The target was the bacterial response regulator protein TmoT.

Target sequence: MTPRNALVHVVDDDLSMREAVSSLLRSFGLRVETYASATEFLDHYARSKLEPECLVLDVRMPGLSGLELQRQLQTLHPQLPIIFITAHGDIPMTVRAMKAGAMEFLPKPFRDEDLLDAIEASLERSHAVLRDSESIQVLKDRFASLTPREREVLALLSQGLRNKQTADRMGISEVTVKVHRHNLMEKMQATSVPMLIGMLERLRNATGEPLPPNGQGNSLAAG

Starting binder sequence: SSEEDERLPPEQLRRIIRALRSKYNHLARQLEAEGDGSPSGPRMIEELGAFAATIEYYQEILARK

Predicted starting complex, target first:
């Protein structure tokens, strides 16, 4: 399932290869940006928060190599899926690239269907990461809509306090706590306390750590 | 090093194996297209053997998971 507005980046110092890959991908309705070097890519690339992306990358190029670019991208943009194409891949090079998280390592010349399949899988992974990030923004917006009193009730509820204990702690009536609790559950669109706690954990995890590049973040867990 | 390989997640092992198979199949098609008696034939056969051995190595690790 290739998203309609996906963007494929192609880095290869060979103009003929850039044109061939670009032509192939555009004939399948994909948007393509090409770069003659790894340095050019790094200078122009900014991560999209709206559209799935992937990188088709040659290994051997003058200046910064594709494997060196992969290494830098693990730090700078760990969510960007990488597909290698190369005429020069030996066994150690192939294993190293795949251990470092590449989606695929294809020979030149490659079969069109092999490249397209790798791109489809990469864009699907990128799309899943964006959907999880979009879901987090919705939770942030809901949390931002809570009044200070509702946030106080939420915090004590997350600590396991009952309504009476919460009322004592806040210096208000138990009826007032029940009203705040009702309103915050409505604003958070939560139907149960366990559901609400799950939303808070997702918010905490998203603000406290970066998403892993393999796409196996909390949103992909089978629980 | 082989201990590190043993700890690789199954999905990563499958991706490594798939990439190695892609190269193997590419080289095998090259050899077939060049035909009997090609000057590069003996070296290509040796290279195919190395890829096959490496694929088998990672397949054995995956099978033990």
């Amino acid at each position: 399932m290739t998203p309609r507005n996906a963007l494929v980046h192609v880095v290869d110092d060979d103009l003929s290869m850039r044109e061939a890959v670009s032509s192939l991908l555009r004939s399948f309705g994909l948007r393509v940006e090409t770069y003659a070097s790894a340095t050019e890519f790094l200078d122009h690339y900014a991560r999209s928060k709206l559209e799935p992306e992937c990188l088709v990358l040659d290994v051997r190029m003058p200046g910064l190599s594709g494997l060196e670019l992969q290494r830098q991208l693990q730090t700078l943009h760990p969510q960007l899926p990488i597909i290698f194409i190369t005429a020069h891949g030996d066994i150690p090079m192939t294993v190293r690239a795949m251990k470092a998280g590449a989606m695929e390592f294809l020979p030149k010349p490659f079969r069109d269907e092999d490249l397209l399949d790798a791109i489809e899988a990469s864009l699907e992974r990128s799309h899943a990461v964006l959907r999880d990030s979009e879901s987090i923004q919705v939770l942030k917006d809901r949390f931002a809509s809570l009044t200070p009193r509702e946030r106080e009730v939420l915090a004590l509820l997350s600590q396991g306090l009952r309504n009476k204990q919460t009322a004592d702690r806040m210096g208000i009536s138990e009826v007032t706590v029940k009203v705040h609790r009702h309103n915050l559950m409505e604003k958070m669109q939560a139907t149960s306390v366990p559901m609400l706690i799950g939303m808070l954990e997702r918010l905490r995890n998203a603000t406290g750590e970066p998403l892993p590049p393999n796409g196996q973040g909390n949103s992909l867990a089978a629980g | 090093s082989s201990e590190e390989d043993e700890r690789l997640p199954p999905e990563q092992l499958r991706r490594i194996i798939r990439a190695l198979r892609s190269k193997y199949n590419h080289l095998a098609r090259q050899l077939e297209a060049e035909g009997d008696g090609s000057p590069s034939g003996p070296r290509m056969i040796e290279e195919l053997g190395a890829f096959a051995a490496t694929i088998e190595y990672y397949q054995e690790i995956l099978a033990r998971k």

Every structure and effect described here was predicted by computation rather than measured.

## Mutant 1: D5F+A19M

In the starting binder, D5 in helix 1 formed a salt bridge with target K99, and A19 in helix 2 rested against target M98. Once D5F+A19M was introduced, the predicted interaction weakened sharply. No reliable binding arrangement emerged, so the effects of removing the charge and enlarging the alanine could not be separated. The starting design remained the parent sequence.

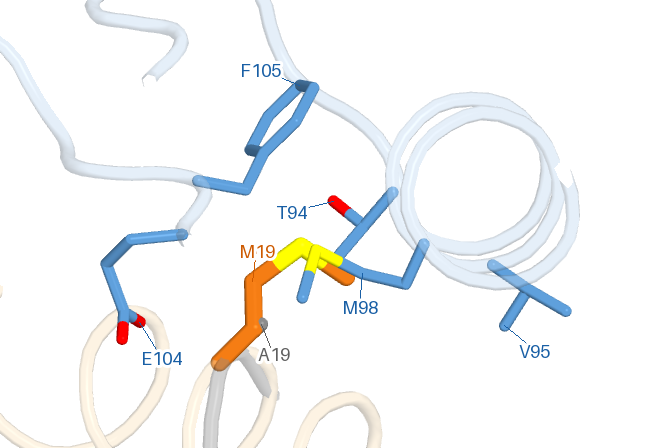
A19M is overlaid on the parent's pose near target T94, V95, M98, E104 and F105, with the old side chain gray, the new one orange and target residues blue. Each close-up shows one of several predicted models, with close polar atoms joined by dashes; the description keeps to bonds found in a majority of the models.

## Mutant 2: R15G+F51Y

Binder R15 in helix 2 touched target M98 and lay near target R125, while F51 in helix 3 contacted target I91. R15G+F51Y improved the predicted affinity and was carried forward. Binder Y51 kept the contact of its predecessor, whereas G15 only grazed target M98. Relief of repulsion between the arginines was a plausible reason, although this mutant alone could not assign the credit.

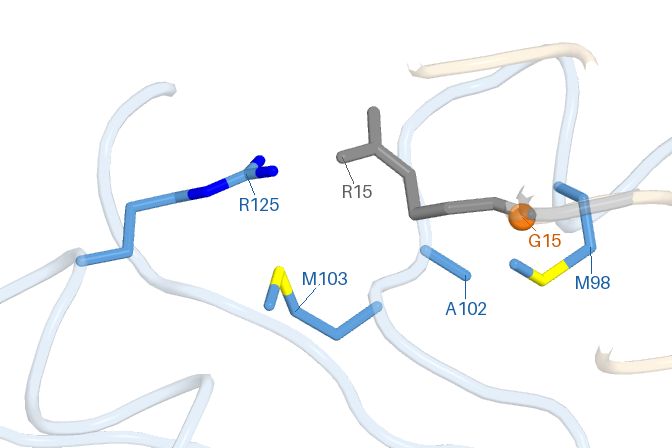
R15G is shown with target M98, A102, M103 and R125.

## Mutant 3: A19I

A19I placed a branched side chain where the binder's alanine had met target M98. The variant was predicted to bind far worse than the parent sequence and was set aside. The isoleucine reached target M98 and E104, but binder L20 lost target I91 and T94, and binder I16 lost target K99. Although other contacts formed, the added bulk probably disturbed the seating of helix 2.

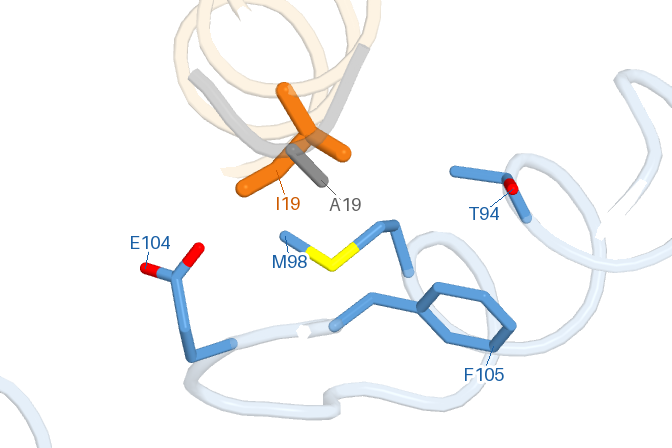
A19I is shown with target T94, M98, E104 and F105.

## Mutant 4: Y51F

Binder Y51 lay against target I91. Once Y51F removed its hydroxyl group, the modelled interaction persisted essentially unaltered. Phenylalanine touched the same residue, suggesting that the ring was sufficient and that R15G accounted for the gain in mutant 2. The parent sequence kept Y51.

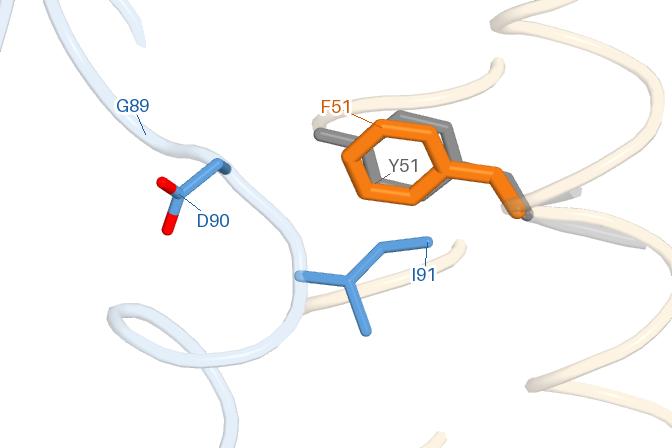
Y51F is shown with target G89, D90 and I91.

## Mutant 5: R18H

Binder R18 in helix 2 lay against target E104, formed a salt bridge with it, and hydrogen-bonded to the backbone of target M103. R18H compromised the predicted affinity and was not retained. Histidine made a hydrogen bond to target E104 but lost the salt bridge and backbone bond, probably because it is shorter and mostly uncharged.

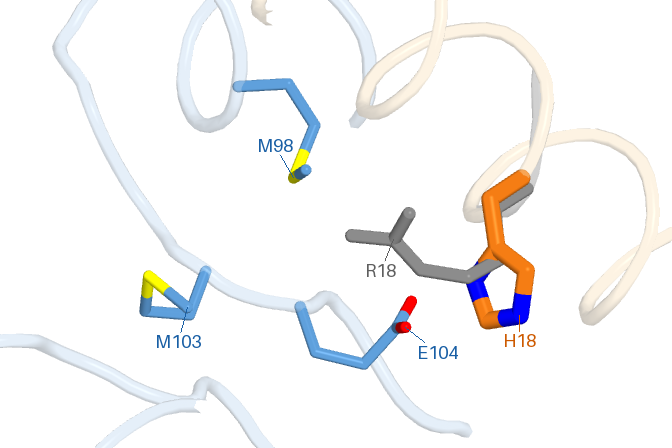
R18H is shown with target M98, M103 and E104.

## Mutant 6: Q12I

Binder Q12 in helix 2 hydrogen-bonded to the backbone of target K99. The Q12I variant was predicted to be a better binder and became the parent sequence. Isoleucine leaned against target K99, while target V95 gained a contact with binder I16 and lost one with binder L20. Nonpolar packing, which the long hydrocarbon stem of a lysine allows, may have outweighed the lost hydrogen bond.

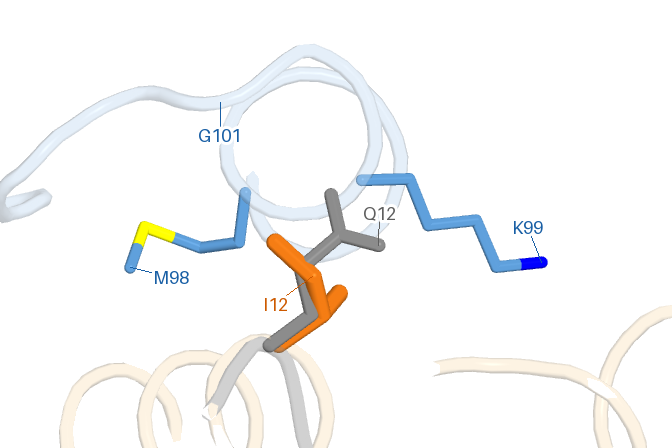
Q12I is shown with target M98, K99 and G101.

## Mutant 7: D5Q

D5Q replaced the helix 1 aspartate that paired with target K99. Once it was introduced, the computed interaction weakened greatly, so D5 was kept. The neutral glutamine scarcely contacted the lysine. This suggested that the salt bridge was an important anchor, and that its loss could also have contributed to the result for mutant 1.

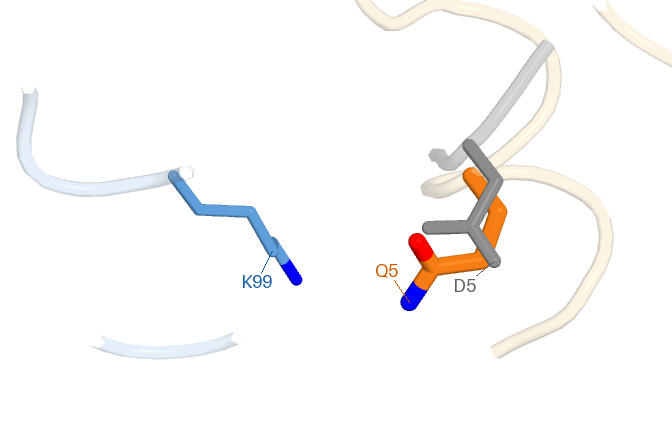
D5Q is shown with target K99.

## Mutant 8: S22H

Binder S22 in helix 2 made only glancing contact with target L106 and P107. Introduced into the binder, S22H gave a higher predicted affinity and joined the parent sequence. Histidine fitted against target E104, L106 and D114 and hydrogen-bonded to both acidic residues, while binder R29 gained contact with target R111. The polar ring apparently filled space that serine had left empty.

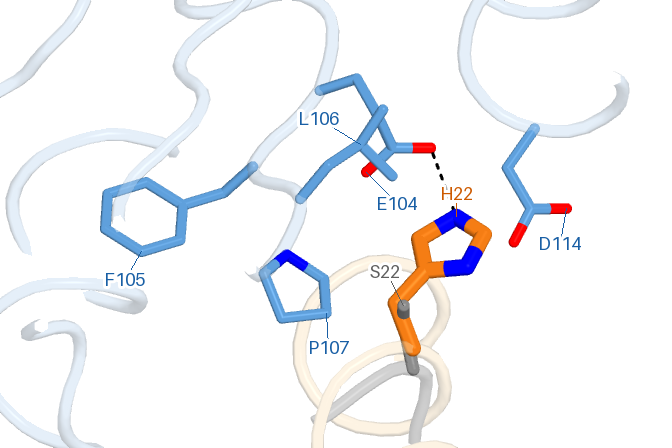
S22H is shown with target E104, F105, L106, P107 and D114.

## Mutant 9: D5T+A19L

Binder D5 still paired with target K99, and binder A19 now touched target M98 and F105. The D5T+A19L variant was predicted to bind far worse than the parent sequence and was dropped. It could not be placed on the target with confidence. Loss of the charge and crowding at binder position 19 were both plausible causes.

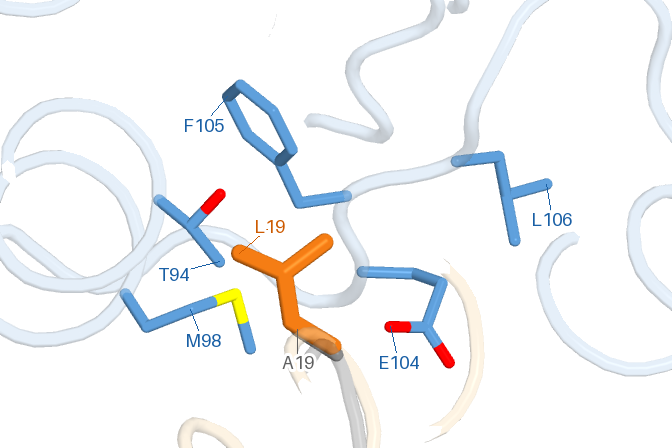
A19L is overlaid on the parent's pose near target T94, M98, E104, F105 and L106.

## Mutant 10: A19I

The binder alanine facing target M98 and F105 was again changed to isoleucine, now alongside I12 and H22. With A19I in place, the predicted interaction weakened severely, and alanine was retained. Isoleucine touched target T94, M98 and F105, but binder E11 lost its salt bridge to target R125, binder I16 its contact with target K99, and binder R18 its bond to the target M103 backbone. Extra local packing again seemed to come at the expense of the rest of the helix.

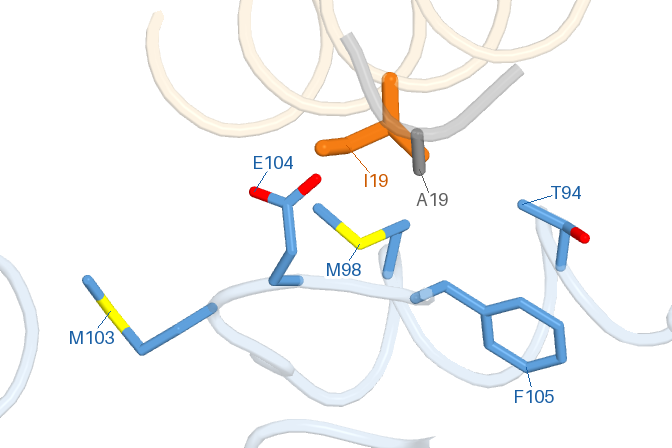
A19I is shown with target T94, M98, M103, E104 and F105.

## Mutant 11: L8V

Binder L8, in the loop after helix 1, rested on target K99. L8V left the expected affinity about the same. The shorter valine hardly reached that lysine, but binder I12, whose contact with it varied between models, touched it again and may have compensated. The parent sequence kept L8.

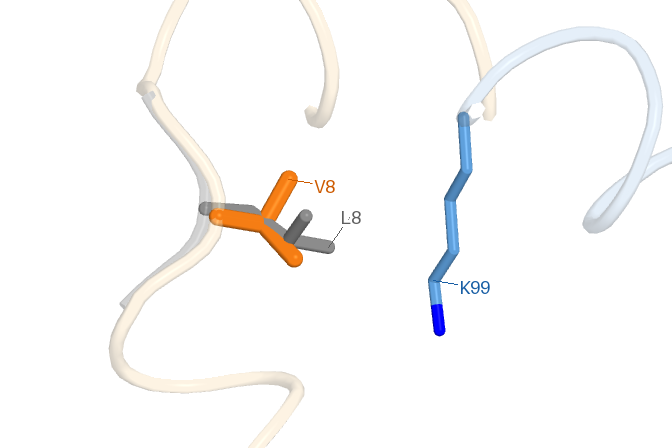
L8V is shown with target K99.

## Mutant 12: A19L+Y58F

Binder A19 contacted target M98 and F105, and Y58 in helix 3 contacted target V95. The A19L+Y58F variant was computed to be a much poorer binder than the parent sequence, which stayed unchanged. The modelled complex was too uncertain to interpret. Crowding by leucine would fit the A19I results, but a cost from removing the tyrosine hydroxyl could not be excluded.

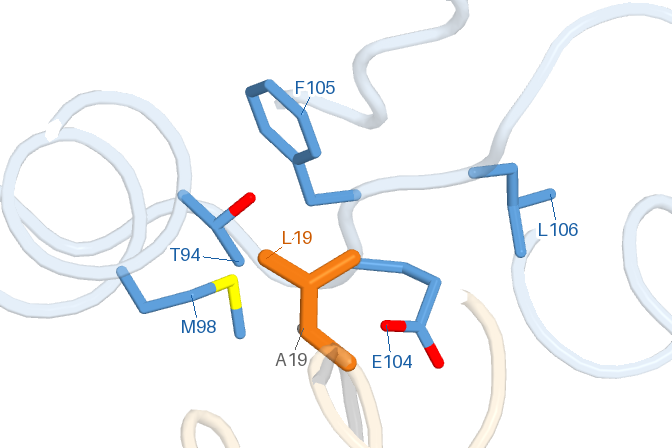
A19L is overlaid on the parent's pose beside target T94, M98, E104, F105 and L106.

## Mutant 13: R29L

Binder R29 in helix 2 touched target R111, bringing like charges together. Once R29L was introduced, the predicted interaction remained much as before. Leucine made no consistent contact with the target, so the lost packing may have offset any relief of repulsion. R29 stayed in the parent sequence.

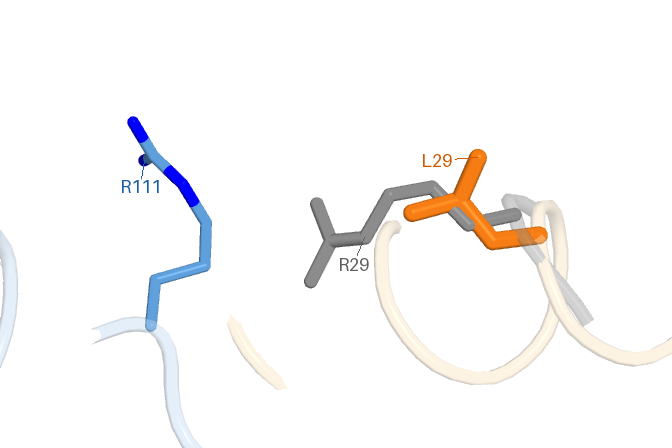
R29L is shown with target R111.

## Mutant 14: L20F

Binder L20 in helix 2 sat against target I91 and T94. L20F severely compromised the modelled affinity and was not kept. Phenylalanine held both contacts and added target V95, and binder K23 gained target T94 and F105. However, binder I16 lost target V95 and K99, and binder H22 no longer packed against target E104. The rigid ring probably displaced the helix from its closer fit.

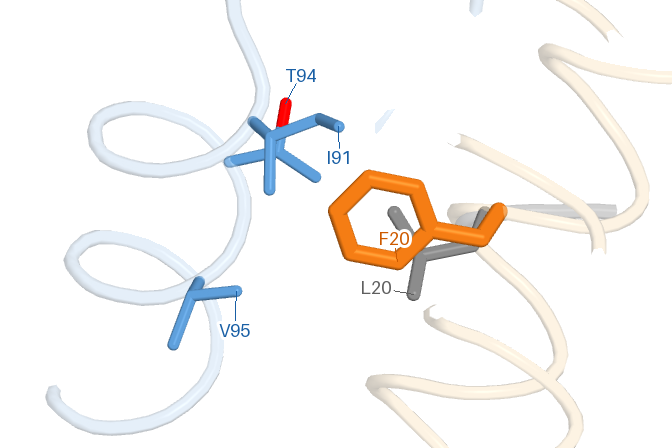
L20F is shown with target I91, T94 and V95.

## Mutant 15: Y58I

Y58I removed the helix 3 aromatic ring that lay against target V95. The variant was predicted to bind far worse than the parent sequence, which kept Y58. No dependable arrangement was obtained, so contacts could not explain the result. The shorter, branched isoleucine may have lacked the necessary reach or shape.

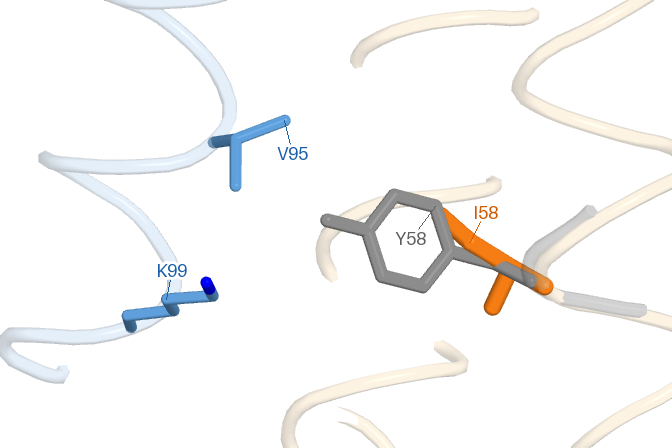
Y58I is overlaid on the parent's pose near target V95 and K99.

## Mutant 16: T54V

Binder T54 in helix 3 touched target I91. After T54V was introduced, the computed interaction was essentially unchanged. The similarly shaped valine preserved that contact, suggesting that the hydroxyl mattered little, while binder L8 lost its contact with target K99. The parent sequence kept T54.

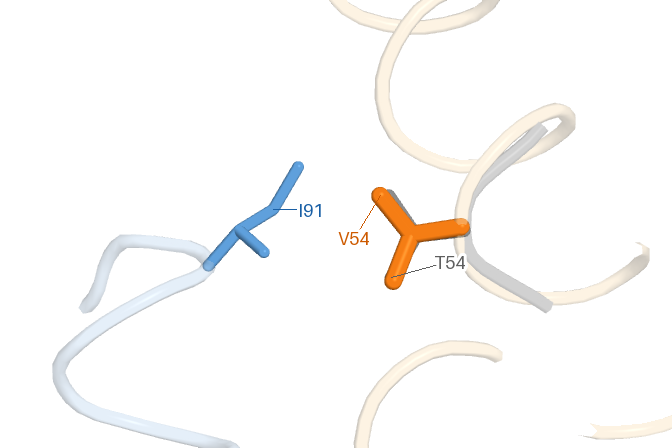
T54V is shown with target I91.

## The resulting design

The best design overall was mutant 8, which carried Q12I+R15G+S22H+F51Y. It was predicted to bind far better than the starting design, through a confidently modelled interface.

Final binder sequence: SSEEDERLPPEILRGIIRALRHKYNHLARQLEAEGDGSPSGPRMIEELGAYAATIEYYQEILARK

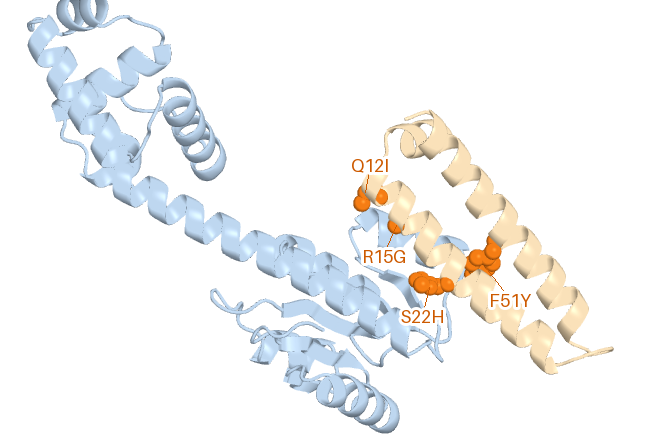
The final complex is shown with the target pale blue, the binder pale orange and the side chains that differ from the start as orange spheres.

## What the predictions favored

The predictions favored a binder whose helix 2 lay closely against the largely nonpolar target surface of I91, T94, V95, M98 and F105. On the binder, this called for a small alanine at position 19 and aliphatic side chains at 16 and 20, supported from helix 3 by tyrosine at 58. Either tyrosine or phenylalanine served at binder position 51, and positions 8, 29 and 54 tolerated the substitutions tried.

Around this core, the models preferred complementary polar groups: binder D5 opposite target K99, binder R18 reaching target M103 and E104, and binder H22 bridging target E104 and D114. They also preferred isoleucine to glutamine at binder position 12, and glycine to arginine at binder position 15, near target R125. The binder changes to avoid, as predicted, were added bulk at 19 or 20, loss of the charge at 5 or 18, and a shorter, branched replacement for the ring at 58.